Fitting a minibinder to a Brevibacillus y4mF family transcriptional regulator

A protein surface that mixes oily and charged side chains poses two problems at once. A binder has to cover the nonpolar groups closely, and it has to offer partners to the polar groups that it takes away from water. This site on a y4mF family transcriptional regulator from Brevibacillus is such a surface, with tryptophan, leucine and valine set among glutamate, arginine and lysine.

The target, possibly one domain of the protein, is: MESLTWLDQLEPSNEAEWLVLARKKLGLTQGELSIKTKYSAITISKIENGKSSMTPYFKQQMSVLLKEKEVI

The starting binder, of 78 residues, is: PSEAAIEGFTRRLKQLPRLDGMDVDSPEAIARLRAIAEAMLSGDEERAARIVSKHFNISLPALRMLARFVIRRERAAQ

Structure prediction before any mutation:
């Protein structure tokens, strides 16, 4: 079974791709991410499908979560 | 698209819904995931989107990102 390190080799070209990749690296469902960020799972789904954009605050929250996972 | 590219796409694609707790190991699930891989690598995003919308929670941007990755790896191997 192949490891998930191949996720680090993916190159997102937009916010939708970036968010879905970031969430998968964290190992969180859309619902779990919703709880951690206090954005609705519907909003997260819309962003990941390219139907809504991320706020700067949401991007910052995701960056913090990603940094915390790397420390662990 | 080559058989190797389809297999590589399918293998990696399978891991995404598995992380969301979905069943990806039944023969029907595997057939659908492979059909998504074939569609994306052939440029038929509409067919891939139809399968995904009915059976999996995978965004089209995620599929596009994976397709670019697989195509890049196949080109590098030539």
């Amino acid at each position: 079974m192949e490891s998930l390190t191949w996720l680090d080799q993916l190159e997102p070209s937009n916010e939708a791709e970036w968010l879905v990749l970031a969430r998968k690296k964290l190992g969180l469902t859309q619902g779990e991410l919703s709880i951690k960020t206090k954005y609705s799972a519907i909003t997260i789904s819309k962003i990941e499908n390219g139907k809504s954009s991320m706020t700067p605050y949401f991007k910052q929250q995701m960056s913090v979560l990603l940094k915390e996972k790397e420390v662990i | 698209p080559s058989e190797a590219a389809i297999e590589g796409f399918t293998r990696r694609l399978k891991q995404l819904p598995r992380l969301d707790g979905m069943d990806v190991d039944s023969p029907e699930a595997i057939a659908r995931l492979r059909a998504i891989a074939e569609a994306m690598l052939s440029g038929d995003e509409e067919r891939a989107a139809r399968i995904v919308s009915k059976h999996f929670n995978i965004s089209l941007p995620a599929l596009r990102m994976l397709a670019r990755f697989v195509i890049r790896r196949e080109r590098a191997a030539q």

All structures and outcomes here are computed predictions, and none has been tested experimentally. The binder meets the target mainly through helices 1 and 4. Each step mutates the baseline, the best binder so far, and mutations carry forward only when the variant ranks higher.

Step 1 makes M65L in helix 4, where methionine lies against target L10, P12, E17 and L21. The mutation is predicted to be neutral and is not kept. Leucine retains those neighbors and adds target E11, so another aliphatic side chain of similar size seems able to do the job.

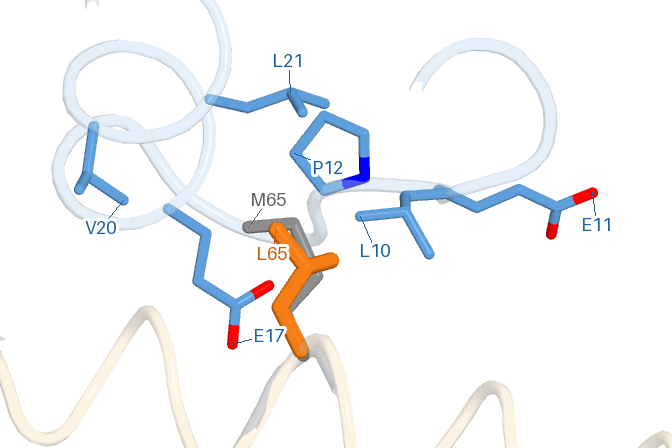
M65L is shown beside target L10, P12, E17 and L21, with the old side chain gray, the new one orange and target residues blue. In every panel, a dashed line is a polar contact in that particular model; only those that persist from model to model count as bonds in the text.

Step 2 combines R12L in helix 1 with M65W. The arginine rests on target W6, and the methionine covers the patch around target L10 and L21. The variant ranks far lower, with no reliable bound arrangement. Tryptophan may be too bulky here, though losing the arginine could also be responsible.

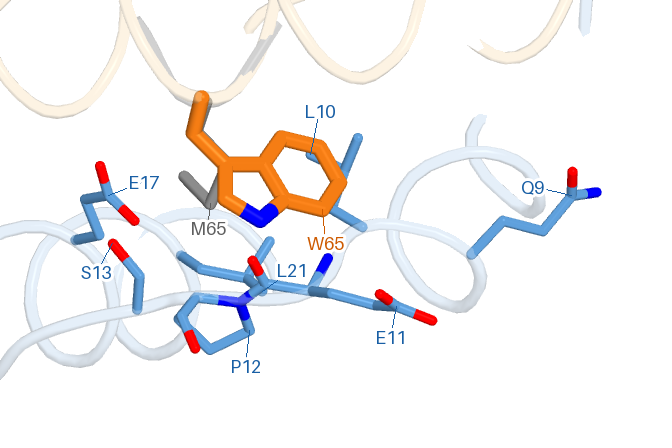
M65W is overlaid on the baseline pose near target L10, P12, E17 and L21.

Step 3 makes P61K and F69I in helix 4. The proline contacts target A16, E17, E48 and N49, and the phenylalanine meets target Q9 and L10. The modelled interaction gets much weaker, and the binder's placement becomes uncertain. A compact residue and a flat ring disappear together, so their effects cannot be separated here.

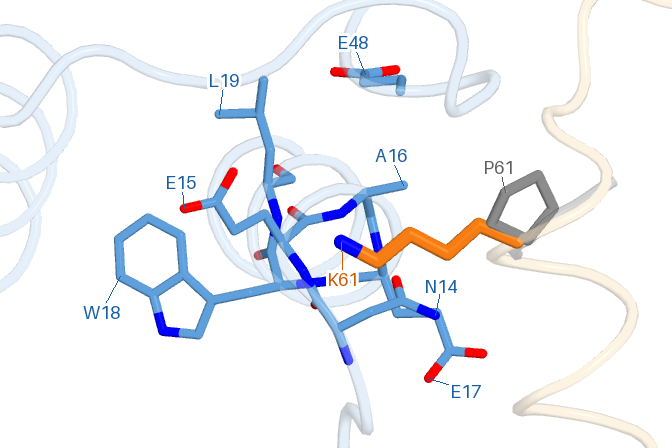
P61K is overlaid on the baseline pose near target A16, E17 and E48.

Step 4 pairs D20T with R68I. The aspartate, in helix 1, forms salt bridges with target R23 and K24. The arginine, in helix 4, pairs with target E17 and hydrogen bonds to the backbone of target E11. The combination is predicted to be strongly deleterious and yields no dependable complex. Lost charge pairing on either helix is a plausible cause.

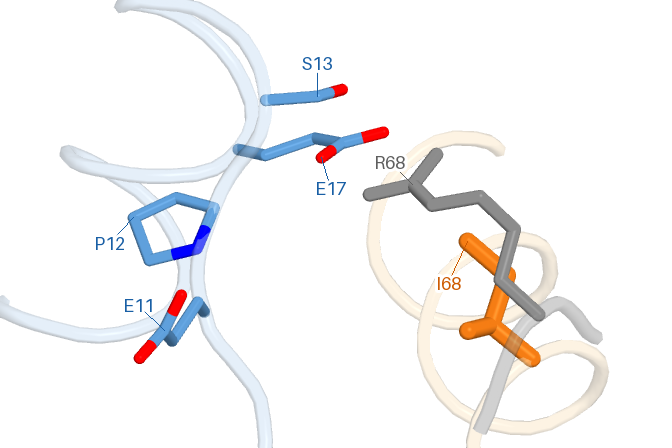
R68I is shown with target E11, P12, S13 and E17.

Step 5 tries R68M, replacing that same partner of target E11 and E17, along with E74I at a helix 4 position without lasting target contact. This design ranks much lower and cannot be placed reliably. Methionine is long but cannot form a salt bridge, which may matter, although E74I could contribute.

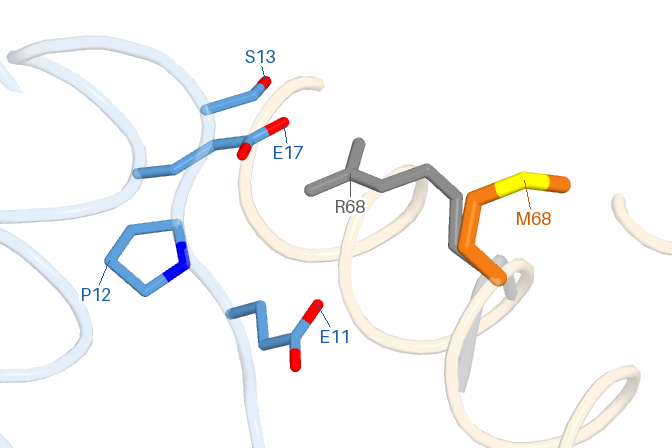
R68M is overlaid on the baseline pose near target E11 and E17.

Step 6 applies F69I alone, replacing the ring beside target Q9 and L10. The modelled interaction gets far weaker, leaving the new contacts unclear. This mutation could by itself account for step 3. A shorter, branched side chain probably cannot reproduce the ring's reach and flat face.

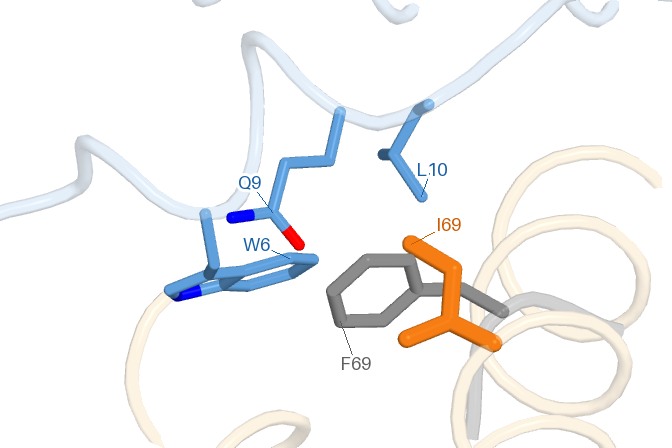
F69I is shown with target W6, Q9 and L10.

Step 7 introduces P61F, at the proline next to target A16 and E17, and F69R, at the ring next to target Q9 and L10. The pair ranks far lower, without a trustworthy pose. Crowding at 61 or the loss of the aromatic ring at 69 could each explain this.

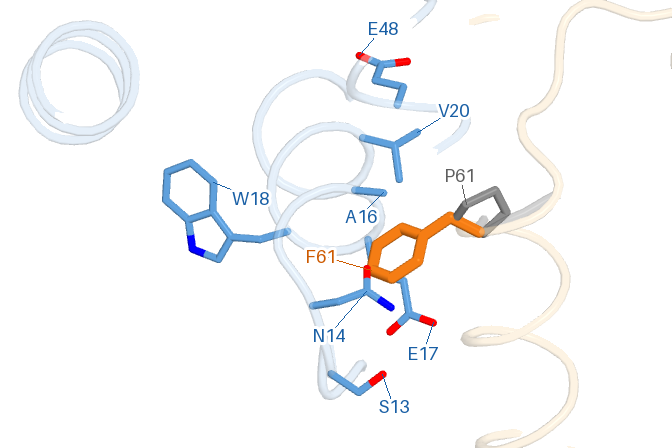
P61F is overlaid on the baseline pose near target A16, E17, V20 and E48.

Step 8 makes A67S and F69Y in helix 4. The alanine has no persistent target contact, while the phenylalanine lies against target Q9 and L10. The pair is predicted to be beneficial, and both mutations enter the baseline. Tyrosine keeps the ring's contacts and adds a hydrogen bond to target Q9, while binder Q15 now leans on target W6. The new bond is a likely contributor, but a role for the serine cannot be excluded.

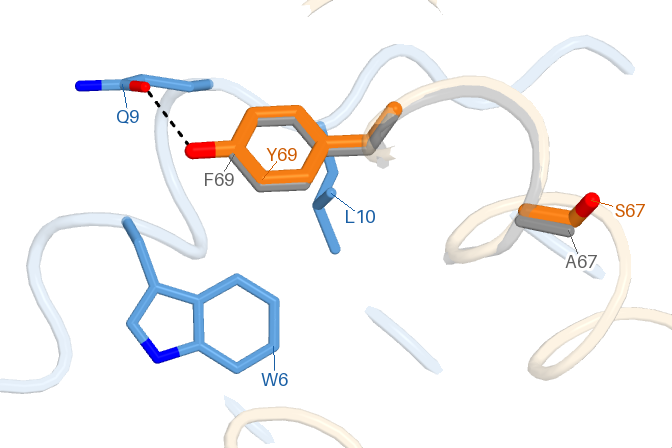
F69Y and A67S are shown with target W6, Q9 and L10.

Step 9 makes D20W at the aspartate that pairs with target R23 and K24. The mutation is predicted to be highly deleterious, and no clear binding mode emerges. Tryptophan removes the negative charge and adds considerable bulk, either of which may suit this basic patch poorly.

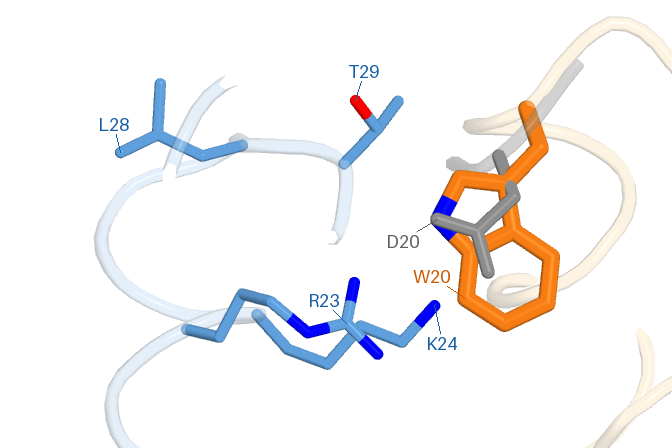
D20W is overlaid on the baseline pose near target R23 and K24.

Step 10 makes P17I in helix 1, where the proline has no consistent contact with the target. The modelled interaction gets much stronger, and P17I joins the baseline. Isoleucine makes no lasting contact either, but binder Y69 now rests against target W6, while binder Q15 gives up its packing there and keeps its hydrogen bond. The effect appears indirect. Proline lacks the backbone NH used in helical hydrogen bonding, so replacing it may steady the helix that presents binder Q15, L16, L19 and D20.

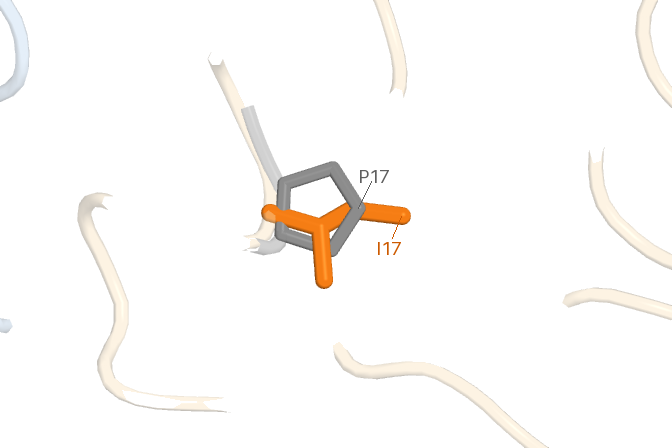
P17I is shown with no target residue close enough to draw.

Step 11 makes L60Y in helix 4, where leucine only grazes target N49. The variant ranks lower and is dropped. Tyrosine is just as peripheral, although binder S59 gains contact with target E48, and binder P61 with target E17 and E48. These added contacts do not explain the decline.

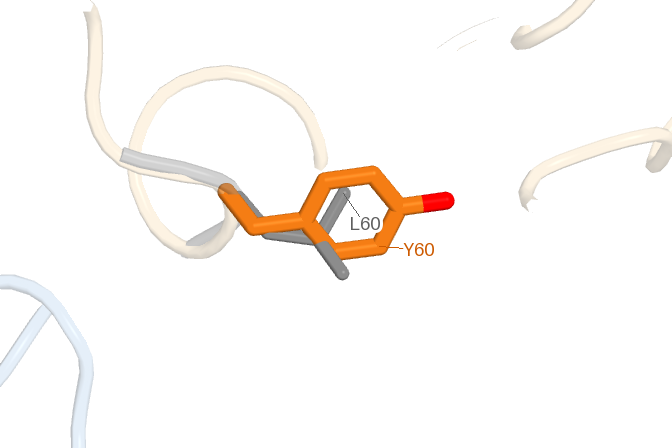
L60Y is shown with no target residue close enough to draw.

Step 12 tries R64N in helix 4, at an arginine that brushes target E17. The ranking hardly moves, and the baseline stands. Asparagine makes equally faint contact, suggesting that the positive charge contributes little here.

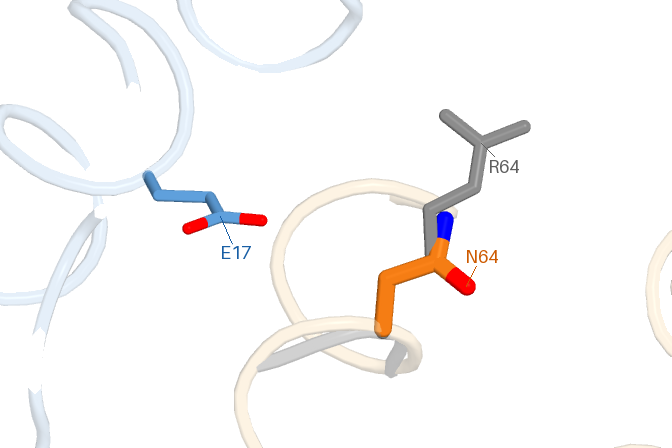
R64N is shown with target E17.

Step 13 combines M65R and R72K. The methionine covers target L10, P12, E17 and L21. The arginine, farther along helix 4, now forms a salt bridge with target E11 and a hydrogen bond to the backbone of target Q9. The variant ranks far lower, and its position on the target is unresolved. Placing a charge in the largely nonpolar patch at 65 is the likelier cause, but neither mutation is isolated.

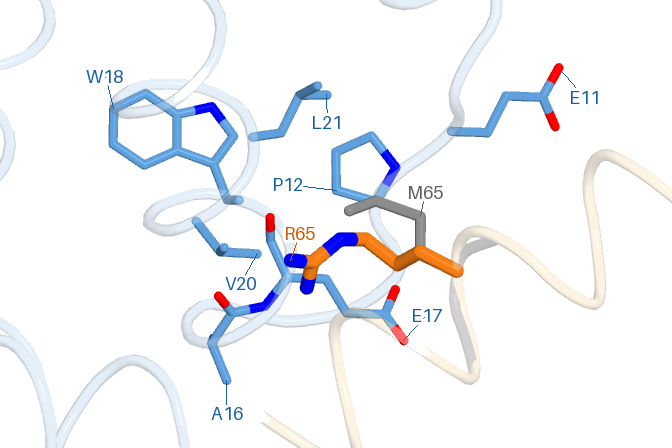
M65R is overlaid on the baseline pose near target P12, E17, V20 and L21.

Step 14 makes R64K, again at the arginine on the fringe of target E17. It is predicted to be neutral and is not adopted. Lysine also just skims the glutamate, consistent with a tolerant edge position.

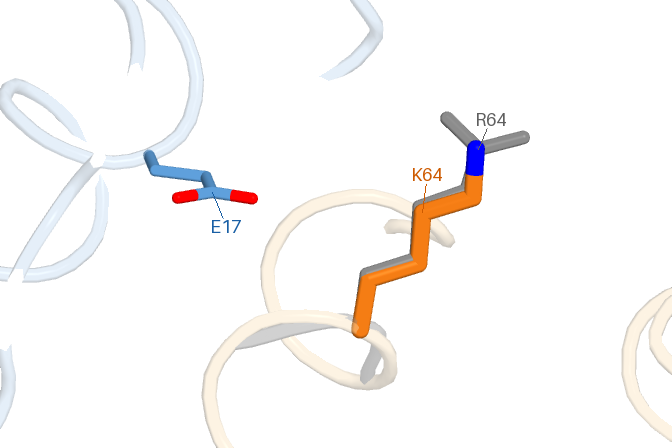
R64K is shown with target E17.

Step 15 makes Q15K and D20Q in helix 1. The original glutamine touches target L4 and hydrogen bonds to target W6 and the backbone of target S3, while the aspartate pairs with target R23 and K24. The modelled interaction gets much weaker, with no convincing pose. As in the other variants at 20, the acid is lost, but disrupted hydrogen bonds at 15 may also count.

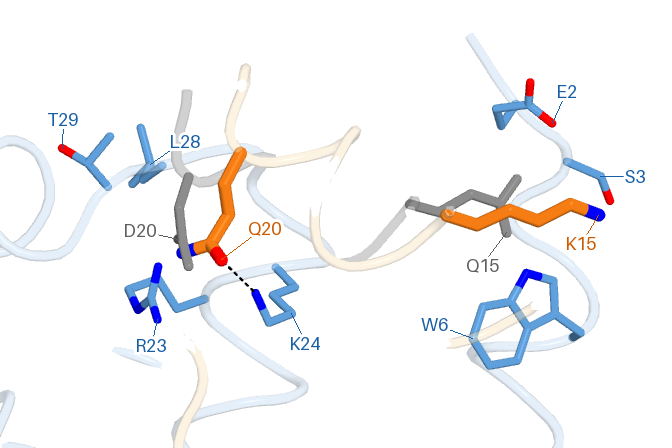
Q15K and D20Q are shown with target S3, W6, R23 and K24.

Step 16 pairs I6V, at a helix 1 residue without stable target contact, with R72E, at the arginine that reaches target Q9 and E11. The variant ranks about the same, so neither mutation is kept. Neither new side chain holds a target contact. Unless I6V compensates, the salt bridge at 72 appears dispensable, a reminder that a visible contact need not be an important one.

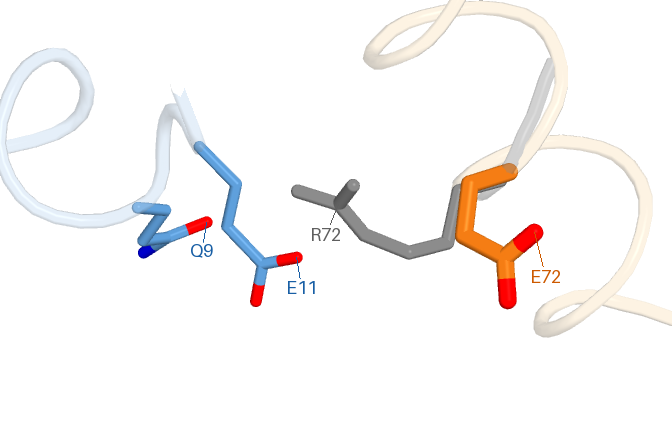
R72E is shown with target Q9 and E11.

The best design overall carries P17I, A67S and F69Y. It ranks far higher than the start, and its interface is predicted with confidence.

Its sequence is: PSEAAIEGFTRRLKQLIRLDGMDVDSPEAIARLRAIAEAMLSGDEERAARIVSKHFNISLPALRMLSRYVIRRERAAQ

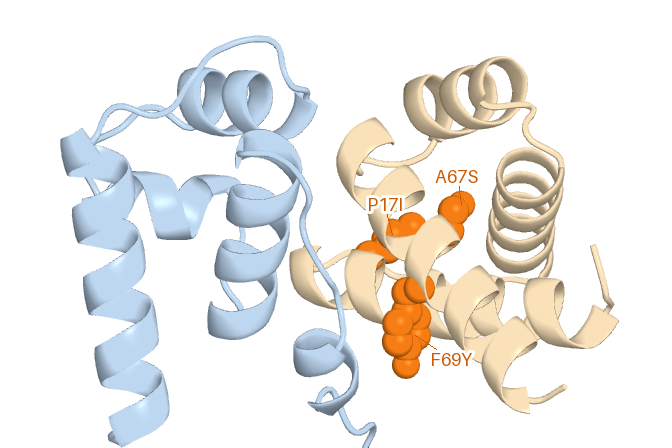
The final complex is shown with the target pale blue, the binder pale orange, and the P17I, A67S and F69Y side chains as orange spheres.

On binder helix 4, the predictions favor an aromatic ring at 69 against target W6, Q9 and L10, with tyrosine offering an extra hydrogen bond. Position 65 suits a medium nonpolar side chain, methionine or leucine. The best design also keeps compact P61 and A62, L66 against target W6, and R68 opposite target E17, although none of these is tested alone. Position 64 looks tolerant, as does 72 on less direct evidence.

On binder helix 1, the predictions favor aspartate at 20 facing target R23 and K24, and isoleucine over proline at 17, even without direct contact. Binder R12, Q15, L16 and L19 complete the cover over target L4, W6 and K24. The predictions argue against isoleucine at 69, tryptophan at 20 and tyrosine at 60. From paired mutations only, they also caution against large residues at 61, tryptophan or arginine at 65, and removing the charge at 68.